Designing a minibinder for a Jeotgalibacillus DUF1499 domain-containing protein

The target is a DUF1499 domain-containing protein from Jeotgalibacillus.

Target sequence: MNLSDRLQNGKLLPLEDKPNNVSTQTDDTKKKLDPLPYRGSKEDSKKRLKSILESMDKVVIKNENDSMIYAIETSSFFKFKDDIDFLFSDEEQVIHFRSASRVGHSDLGVNKKRMETIRRLYMEEM

Starting binder: SLLKELYVILYSIVYKNLGPEKAEIVEELYKKYGKLDIIVFAKKVEEKFKDVDPEVQKEMVEKAKKVLEEYEKEKAQ

Folding the sequences together gives this model.
């Protein structure tokens, strides 16, 4: 997958009109979350985030470049996929993210909970 | 409906392999989650039965495959 397809106008893709997605770059206040602050340089922050993603069961980093990480979480049996996008902003000194289920309507908060878990681990002292 | 087809498939597999008490769990999940979303229902069954014999898991996946593929095709419209 080309990482440029994960962006629109230099931002992460807009959310769908469903409850099963969340983002730091959305006008929908019900689904908006705060971005992750940089922890050191962009490179330090990216390395830290990658380590967390690699520790998460069923999460696989599919592609990355200097400013982006794209990962997928795949469920056990039926292989349902959630897309997890990160965009590093040097101007804001933050990591933007988007977490979205590909199919269905409701996720009972799974995408939000996933990002809260990532934030908790990311903000912990090493 | 695709939801009811999935429910019948999963209920039947669980009943056959794990007995009626376990199949009632599938029915409870269907009543609670199925009316809202077929994918949520499927995920709840997956979570509840994640530790069953791999052959039962394989049967669930194989027999539900067509229904889930049809659902995804309808949503692609």
């Amino acid at each position: 997958m080309n990482l440029s397809d994960r962006l629109q106008n230099g931002k992460l893709l807009p959310l769908e009109d469903k409850p099963n997605n969340v983002s730091t770059q959305t006008d929908d206040t019900k689904k908006k979350l705060d971005p992750l602050p940089y922890r050191g340089s962009k490179e330090d922050s990216k390395k830290r985030l990658k380590s967390i993603l690699e520790s998460m069961d069923k999460v696989v980093i599919k592609n990355e470049n200097d400013s982006m990480i794209y990962a997928i979480e795949t469920s056990s049996f039926f292989k349902f996929k959630d897309d997890i996008d990160f965009l590093f902003s040097d101007e804001e000194q933050v990591i933007h993210f988007r977490s979205a289920s590909r199919v269905g309507h409701s996720d009972l908060g799974v995408n939000k909970k996933r990002m809260e878990t990532i934030r908790r681990l990311y903000m912990e002292e090493m | 409906s695709l939801l009811k087809e999935l429910y019948v498939i999963l209920y039947s597999i669980v009943y056959k392999n794990l007995g009626p008490e376990k199949a009632e769990i599938v029915e409870e999940l269907y009543k609670k989650y199925g009316k809202l979303d077929i994918i949520v229902f499927a995920k709840k069954v997956e979570e509840k039965f994640k530790d069953v014999d791999p052959e039962v898991q394989k049967e669930m996946v194989e027999k539900a495959k067509k229904v889930l593929e049809e659902y995804e095709k309808e949503k692609a419209q």

All structures and binding changes described here are computed predictions, not experimental observations.

1. Which direction does predicted binding move when the binder substitutions Lys43Leu and Glu46Leu are made in the reference (the best design so far, here the starting one)? Steeply downward, so the reference stands. In its third helix, Lys43 lies against target Phe80 and forms a salt bridge with target Asp82. Glu46 hydrogen-bonds to the target's Ser75 and to the loop backbone of Ser76, Phe77 and Phe78. Leucine side chains can supply neither charge nor hydrogen bonds, and the variant has no reliable placement on the target.

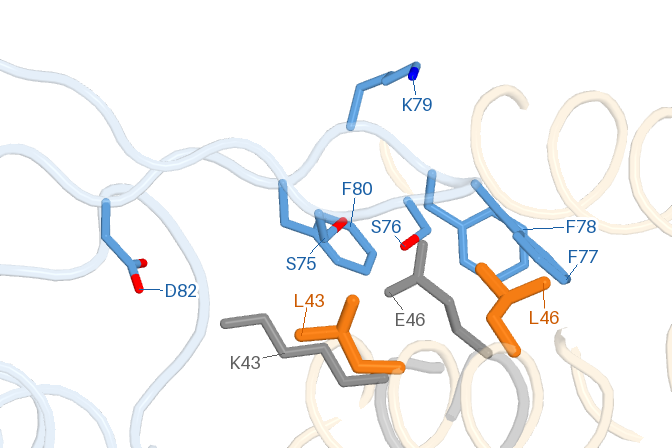
Glu46Leu and Lys43Leu are overlaid on the reference pose near target Ser75 to Phe80 and Asp82, with old side chains gray, new ones orange and target residues blue. Only one of the repeated predictions is pictured each time, with dashes for its possible hydrogen bonds; the text goes by what most predictions agree on, which may be fewer bonds.

2. Would swapping the reference for a variant with only Glu46Leu improve predicted binding? No, it is a major setback. Even with Lys43 retained, no dependable complex emerges. The target's neighboring phenylalanines make this site look hydrophobic, but Glu46 also engages the backbone that carries them. Leucine probably leaves those polar groups without a partner.

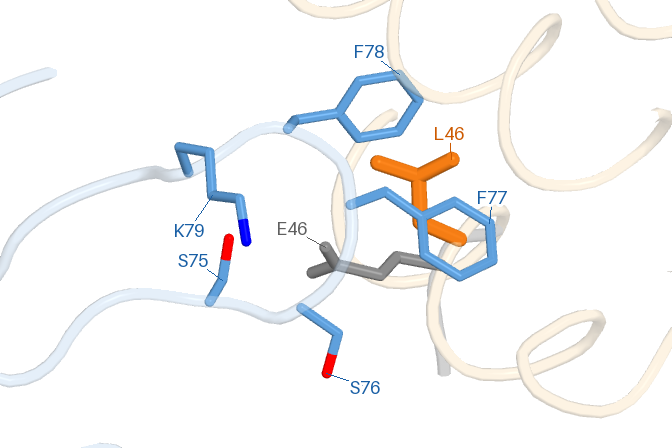
Glu46Leu is overlaid on the reference pose beside target Ser75 to Lys79.

3. What is the predicted binding consequence of Ile39Thr, Glu46Arg and Lys50Gln? Decline. The drop is large, and the bound arrangement becomes uncertain. Binder Ile39, in the third helix, touches target Phe80, Val103 and Gly104, while Lys50, in a binder loop, only grazes target Phe77. Threonine offers less nonpolar surface, and arginine puts a positive hydrogen-bond donor where an acceptor sat. Either could hurt, but their effects cannot be separated.

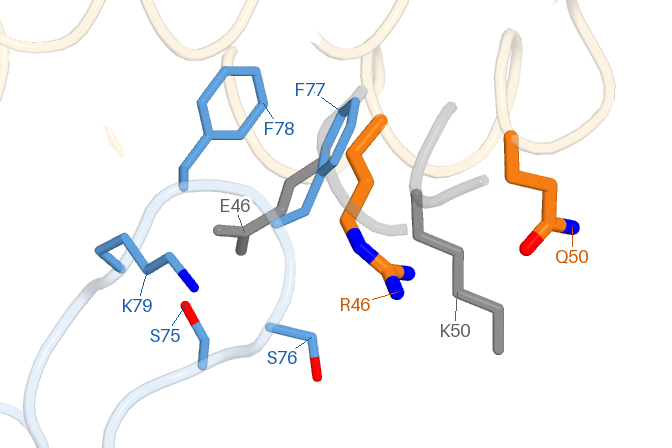
Glu46Arg and Lys50Gln are shown with target Ser75 to Lys79.

4. Which way does modelled binding go with Asp37Ser, Ile39Arg and Leu68Ala? Sharply downward, with no trustworthy pose. Asp37, in a binder loop, hydrogen-bonds to the backbone of target His105, and Leu68, in the fourth helix, rests on target Phe78 and Phe80. Serine may not reach its partner, arginine brings charge to a largely nonpolar patch, and alanine may leave a hollow. Any of these could contribute.

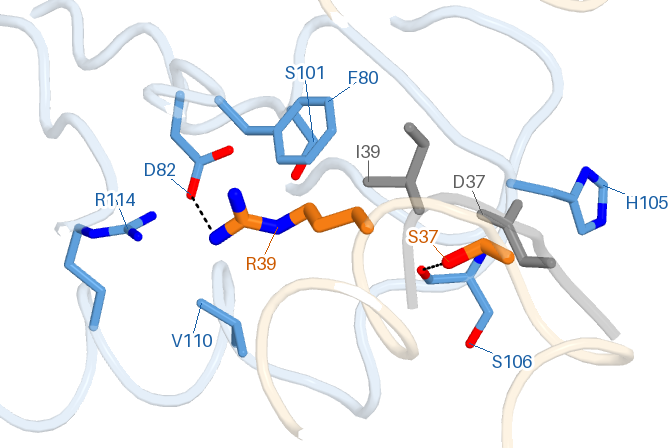
Ile39Arg and Asp37Ser appear among target residues including Phe80, Asp82, His105, Ser106 and Arg114.

5. Would a variant carrying Ala42Ser, Gln57Met and Val61Arg be expected to bind better than the reference? No, far worse, and its position on the target is unresolved. Binder Ala42, in the third helix, meets target Phe78 and Phe80. On the fourth helix, Gln57 touches target Phe77, and Val61 touches both Phe77 and Phe78. A hydroxyl and a long charged side chain plausibly fit poorly among these rings, though no substitution is tested alone.

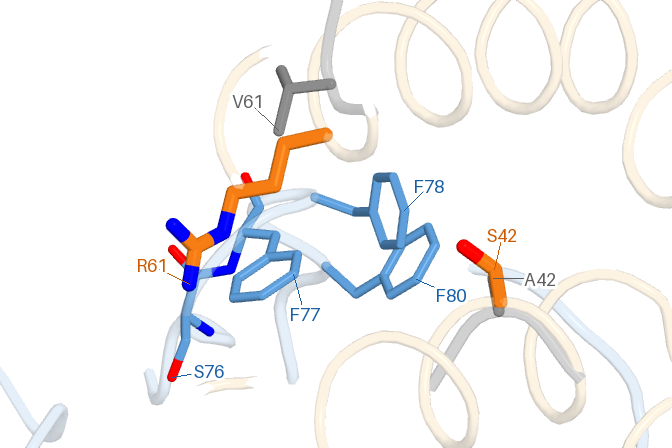
Ala42Ser and Val61Arg are overlaid on the reference pose near target Ser76, Phe77, Phe78 and Phe80.

6. What verdict describes the computed effect of Leu68Phe on binding? Improvement. This variant becomes the reference. Binder Phe68 has the same target partners as the leucine, Phe78 and Phe80, so the gain probably comes from a better fit: a broad, flat ring can cover more of their aromatic surface. As the only substitution, it can take the credit.

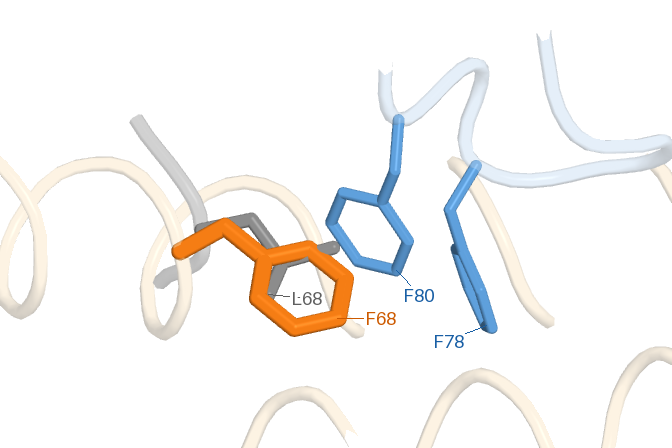
Leu68Phe is shown beside target Phe78 and Phe80.

7. In which direction do Glu46Leu and Phe68Tyr send predicted binding? A long way down, leaving no credible bound structure. Leucine again removes the binder's hydrogen bonds to the target's Ser75 to Phe78 stretch, while tyrosine adds a hydroxyl to the ring facing target Phe78 and Phe80. Glu46Leu alone causes a large drop in step 2, so this result says little about tyrosine.

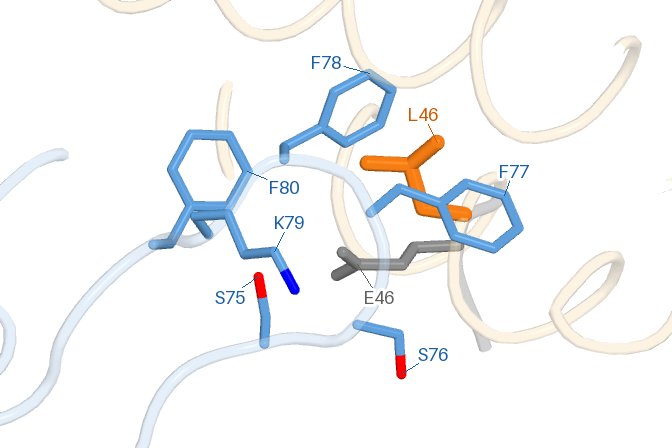
Glu46Leu is overlaid on the reference pose next to target Ser75 to Phe80.

8. Would replacing the reference with the Asp37Asn, Glu46Leu variant strengthen modelled binding? No, it is a setback. The binder settles in a different pose, where neither new residue keeps a stable contact with the target. The bond from Asp37 to the target's His105 backbone is gone, as are the bonds from Glu46. These polar contacts likely help set the binder's orientation.

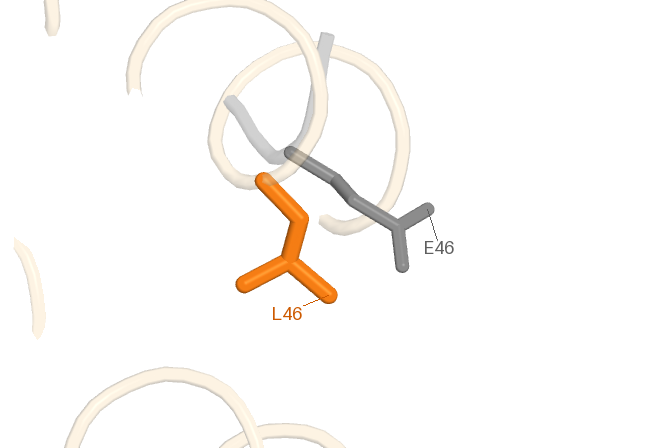
Glu46Leu is shown with the earlier binder overlaid on the variant's pose, and no target residue is near enough to draw.

9. How would one word sum up predicted binding after Asp37Tyr and Glu46Trp? Decline. It is severe, and the binder cannot be placed with confidence. Both acidic residues that bond to the target's backbone give way to bulky rings. Tryptophan might seem a natural partner for target Phe77 and Phe78, but it cannot accept hydrogen bonds as a carboxylate does, and it may crowd the loop.

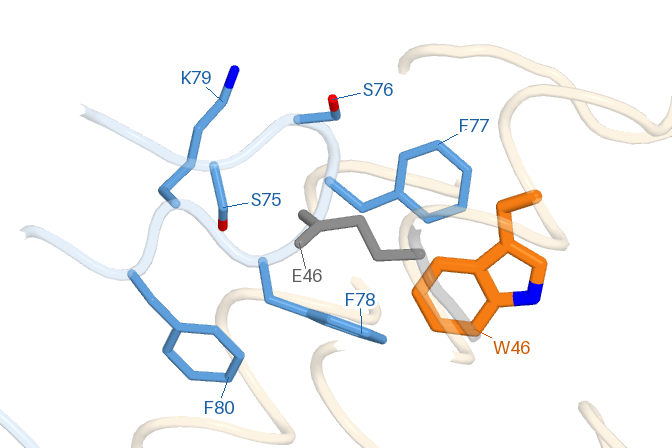
Glu46Trp is overlaid on the reference pose alongside target Ser75 to Phe80.

10. Where does computed binding move with Lys43Gln and Glu46Asp? Upward, and both substitutions enter the reference. Binder Gln43 still lies against target Phe80 but gives up the salt bridge to target Asp82, which thus appears dispensable. Asp46 keeps the hydrogen bonds to target Ser75 and the Ser76 to Phe78 backbone. Its shorter, less flexible side chain may hold the carboxylate in place more easily, although the gain belongs to the pair.

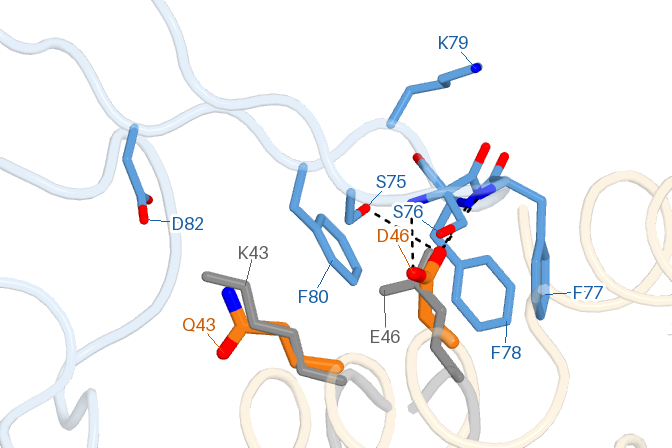
Glu46Asp and Lys43Gln are shown with target Ser75 to Phe80 and Asp82.

11. Would trading the reference for the Leu36Ile, Asp46Glu variant help predicted binding? No, it loses ground. Binder residue 36, in the second helix, touches target Leu108 as either leucine or isoleucine, and Glu46 makes the same bonds as Asp46. The contacts therefore do not explain the loss. It fits a preference for aspartate, but isoleucine's different branching could also be responsible.

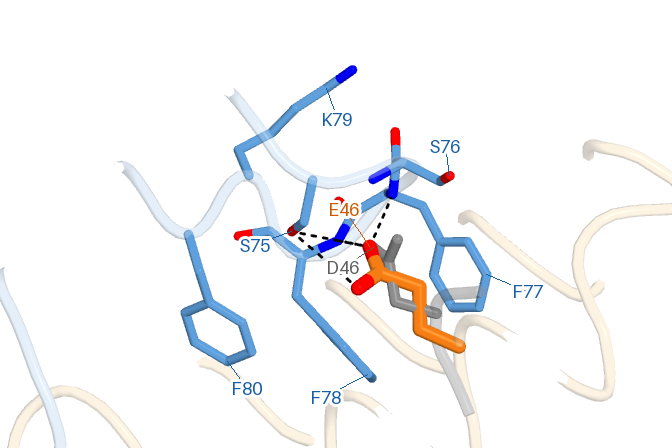
Asp46Glu is shown against target Ser75 to Phe80.

12. What does Asp46Asn do to modelled binding? Decline. The loss is large for so modest a chemical change. Binder Asn46 still bonds to target Ser75 and the backbone of Phe77 and Phe78, but no longer to the Ser76 backbone. A new contact between binder Val45 and target Phe78 does not compensate. Asparagine has nearly aspartate's shape, yet lacks its charge and replaces an accepting oxygen with a donating NH2. The loop probably presents backbone NH groups that are best served by a full carboxylate.

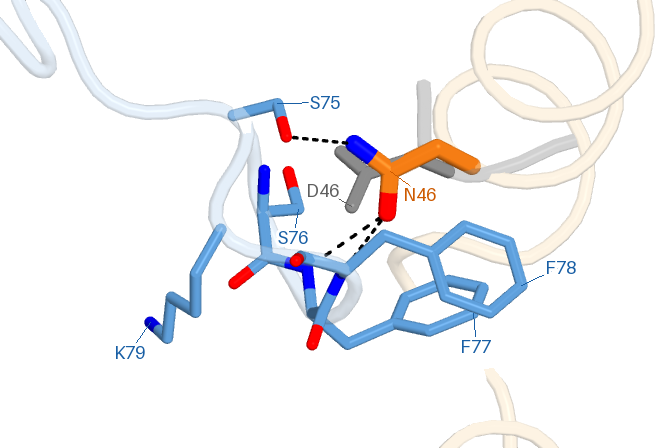
Asp46Asn is shown beside target Ser75 to Lys79.

13. Which direction does predicted binding take with Asp37Glu and Val61Asn? Neither; it stays roughly level, and the reference is kept. Binder Glu37 preserves the bonds that Asp37 now makes to the backbone of target His105 and Ser106, and also leans on target Gly104. Asn61 still touches target Phe78 but exchanges packing against Phe77 for a hydrogen bond to its backbone. Meanwhile, binder Leu36 loses touch with target Leu108, and binder Tyr71 with target Gly104. Gains and losses may simply cancel.

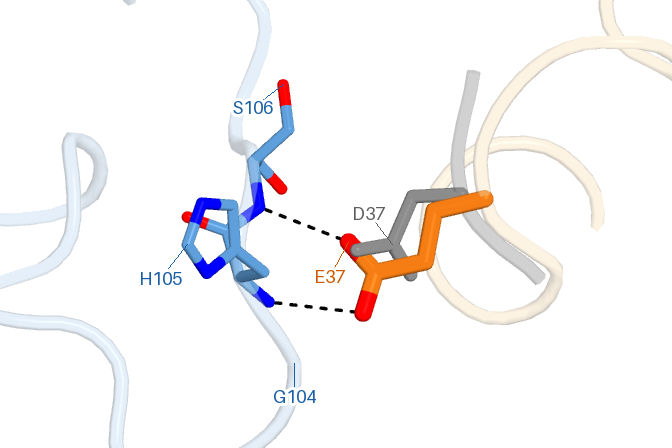
Asp37Glu is shown with target Gly104, His105 and Ser106.

14. Is the Phe68Arg, Tyr71Leu variant expected to improve on the reference's binding? No, it falls far behind and has no convincing pose. The binder's fourth helix loses both the ring that covers target Phe78 and Phe80 and the ring that rests on target Gly104. Placing a charged arginine in the hydrophobic cluster is a likely cause, though the loss of tyrosine may add to it.

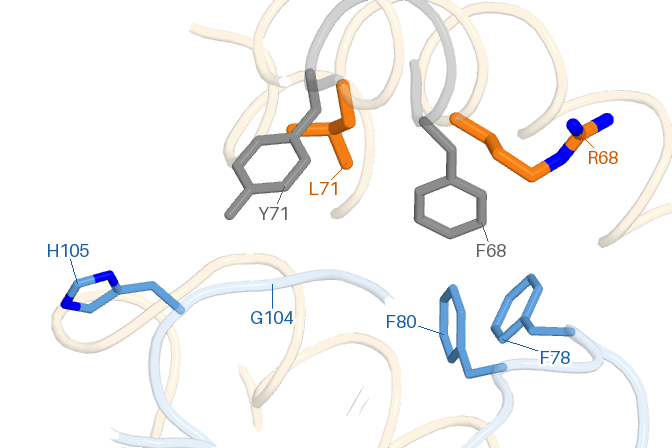
Phe68Arg and Tyr71Leu are overlaid on the reference pose near target Phe78, Phe80, Gly104 and His105.

15. What verdict captures the predicted binding effect of Leu10Phe, Lys44Gln and Phe68Leu? Decline. Binder residue 10, in the first helix, still meets target Phe78, and residue 44, in the third, only brushes target Leu108 either way. Leu68 keeps target Phe78 but lets go of Phe80. Binder Leu36, Met60 and Tyr71 also lose their contacts with target Leu108, Phe78 and Gly104, respectively, despite a new salt bridge from binder Glu47 to target Lys58. The result agrees with step 6 in favoring Phe68, though the other substitutions may share the blame.

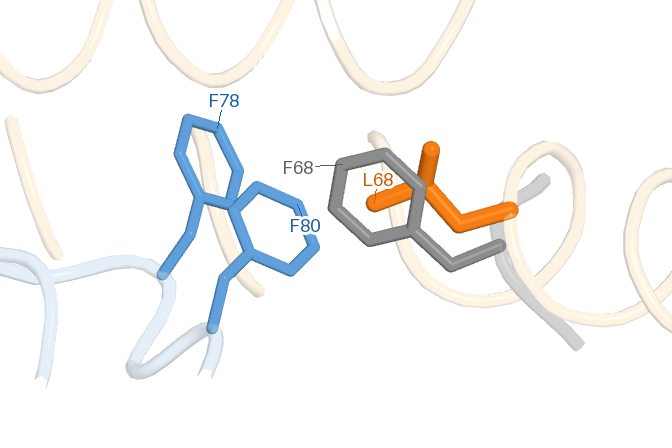
Phe68Leu is shown next to target Phe78 and Phe80.

16. Which way do Asp37Gly, Asp46Ile and Tyr71Leu shift computed binding? Far downward. The binder adopts another pose, with none of the new residues in lasting contact with the target. Neither glycine nor isoleucine can replace the side-chain bonds to the target's backbone at His105 and Ser106 or at Ser76 to Phe78, and the tyrosine contact with target Gly104 disappears too. As in step 8, losing both carboxylates probably removes what orients the binder.

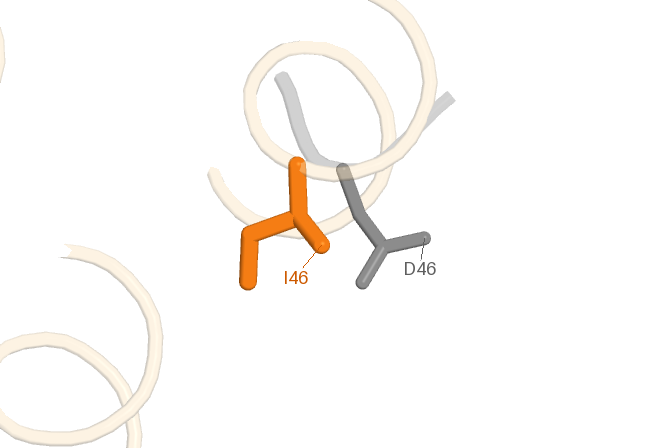
Asp46Ile is shown with the earlier binder overlaid on the variant's pose, and no target residue lies within drawing range.

17. Would exchanging the reference for the Leu36Phe, Lys48Tyr, Val52Ala variant raise predicted binding? Yes, it is an improvement, and all three are carried forward. Binder Phe36 meets target Leu108 as the leucine did, perhaps covering it more fully. Binder positions 48, in the third helix, and 52, in a loop, have no persistent target contact before or after. Phe36 is the most direct explanation, but the others could act through the binder's fold.

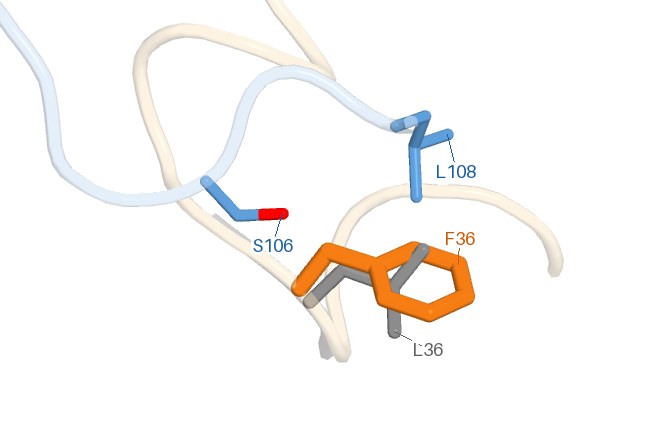
Leu36Phe is shown with target Ser106 and Leu108.

18. Put, what follows for modelled binding from Leu10Trp, Ile39Met and Met60Phe? Decline. It is a steep one, and the reference stays. Each new residue keeps its target partners: Phe78 for Trp10; Phe80, Val103 and Gly104 for Met39; and Phe77 and Phe78 for Phe60. Binder Lys50 also comes close to target Lys58, pairing like charges. That repulsion, or crowding by larger rings around target Phe78, may explain the drop, but the contacts do not settle it.

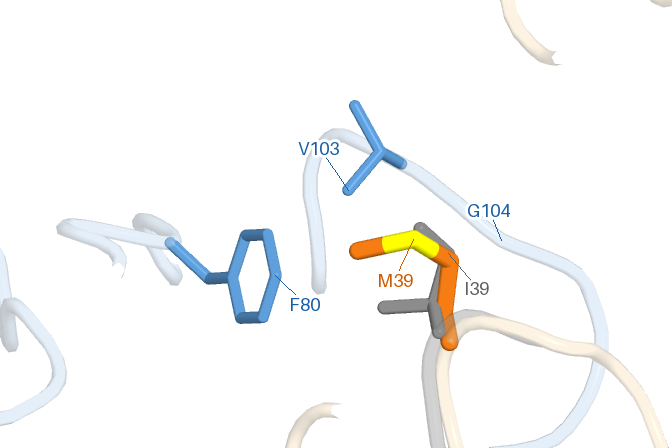
Ile39Met is shown beside target Phe80, Val103 and Gly104.

The best design overall is the variant from step 17. It carries Leu36Phe, Lys43Gln, Glu46Asp, Lys48Tyr, Val52Ala and Leu68Phe, has a confidently modelled interface, and is predicted to bind far better than the starting binder.

Final binder: SLLKELYVILYSIVYKNLGPEKAEIVEELYKKYGKFDIIVFAQKVDEYFKDADPEVQKEMVEKAKKVFEEYEKEKAQ

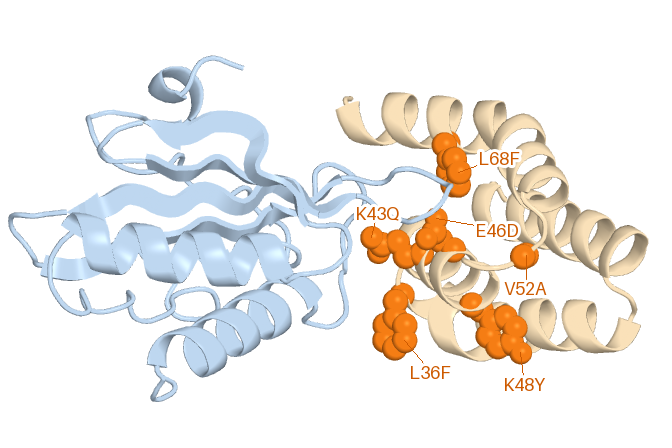
The whole final complex is shown with the target pale blue, the binder pale orange and side chains that differ from the start as orange spheres.

The predictions favor a binder that grips two target loops, Ser75 to Phe80 and Val103 to Leu108, pairing their backbones with acidic side chains and covering their hydrophobic residues. The clearest preference is for a carboxylate at binder position 46, with aspartate in the best design. An acid at binder position 37, aspartate or possibly glutamate, serves the backbone of target His105 and Ser106.

Around target Phe77, Phe78 and Phe80, the predictions favor phenylalanine at binder position 68, supported by Leu10, Ile39, Ala42, Met60 and Val61. On the other loop, binder Phe36, Tyr33 and Val40 cover target Leu108, while binder Tyr71 rests on target Gly104. Glutamine suffices at binder position 43.

Above all, the predictions argue against neutral or positive side chains at binder position 46, even asparagine. On the less certain evidence of combined substitutions, they also disfavor arginine at binder positions 39, 61 and 68, and enlarging residues 10 and 60 together.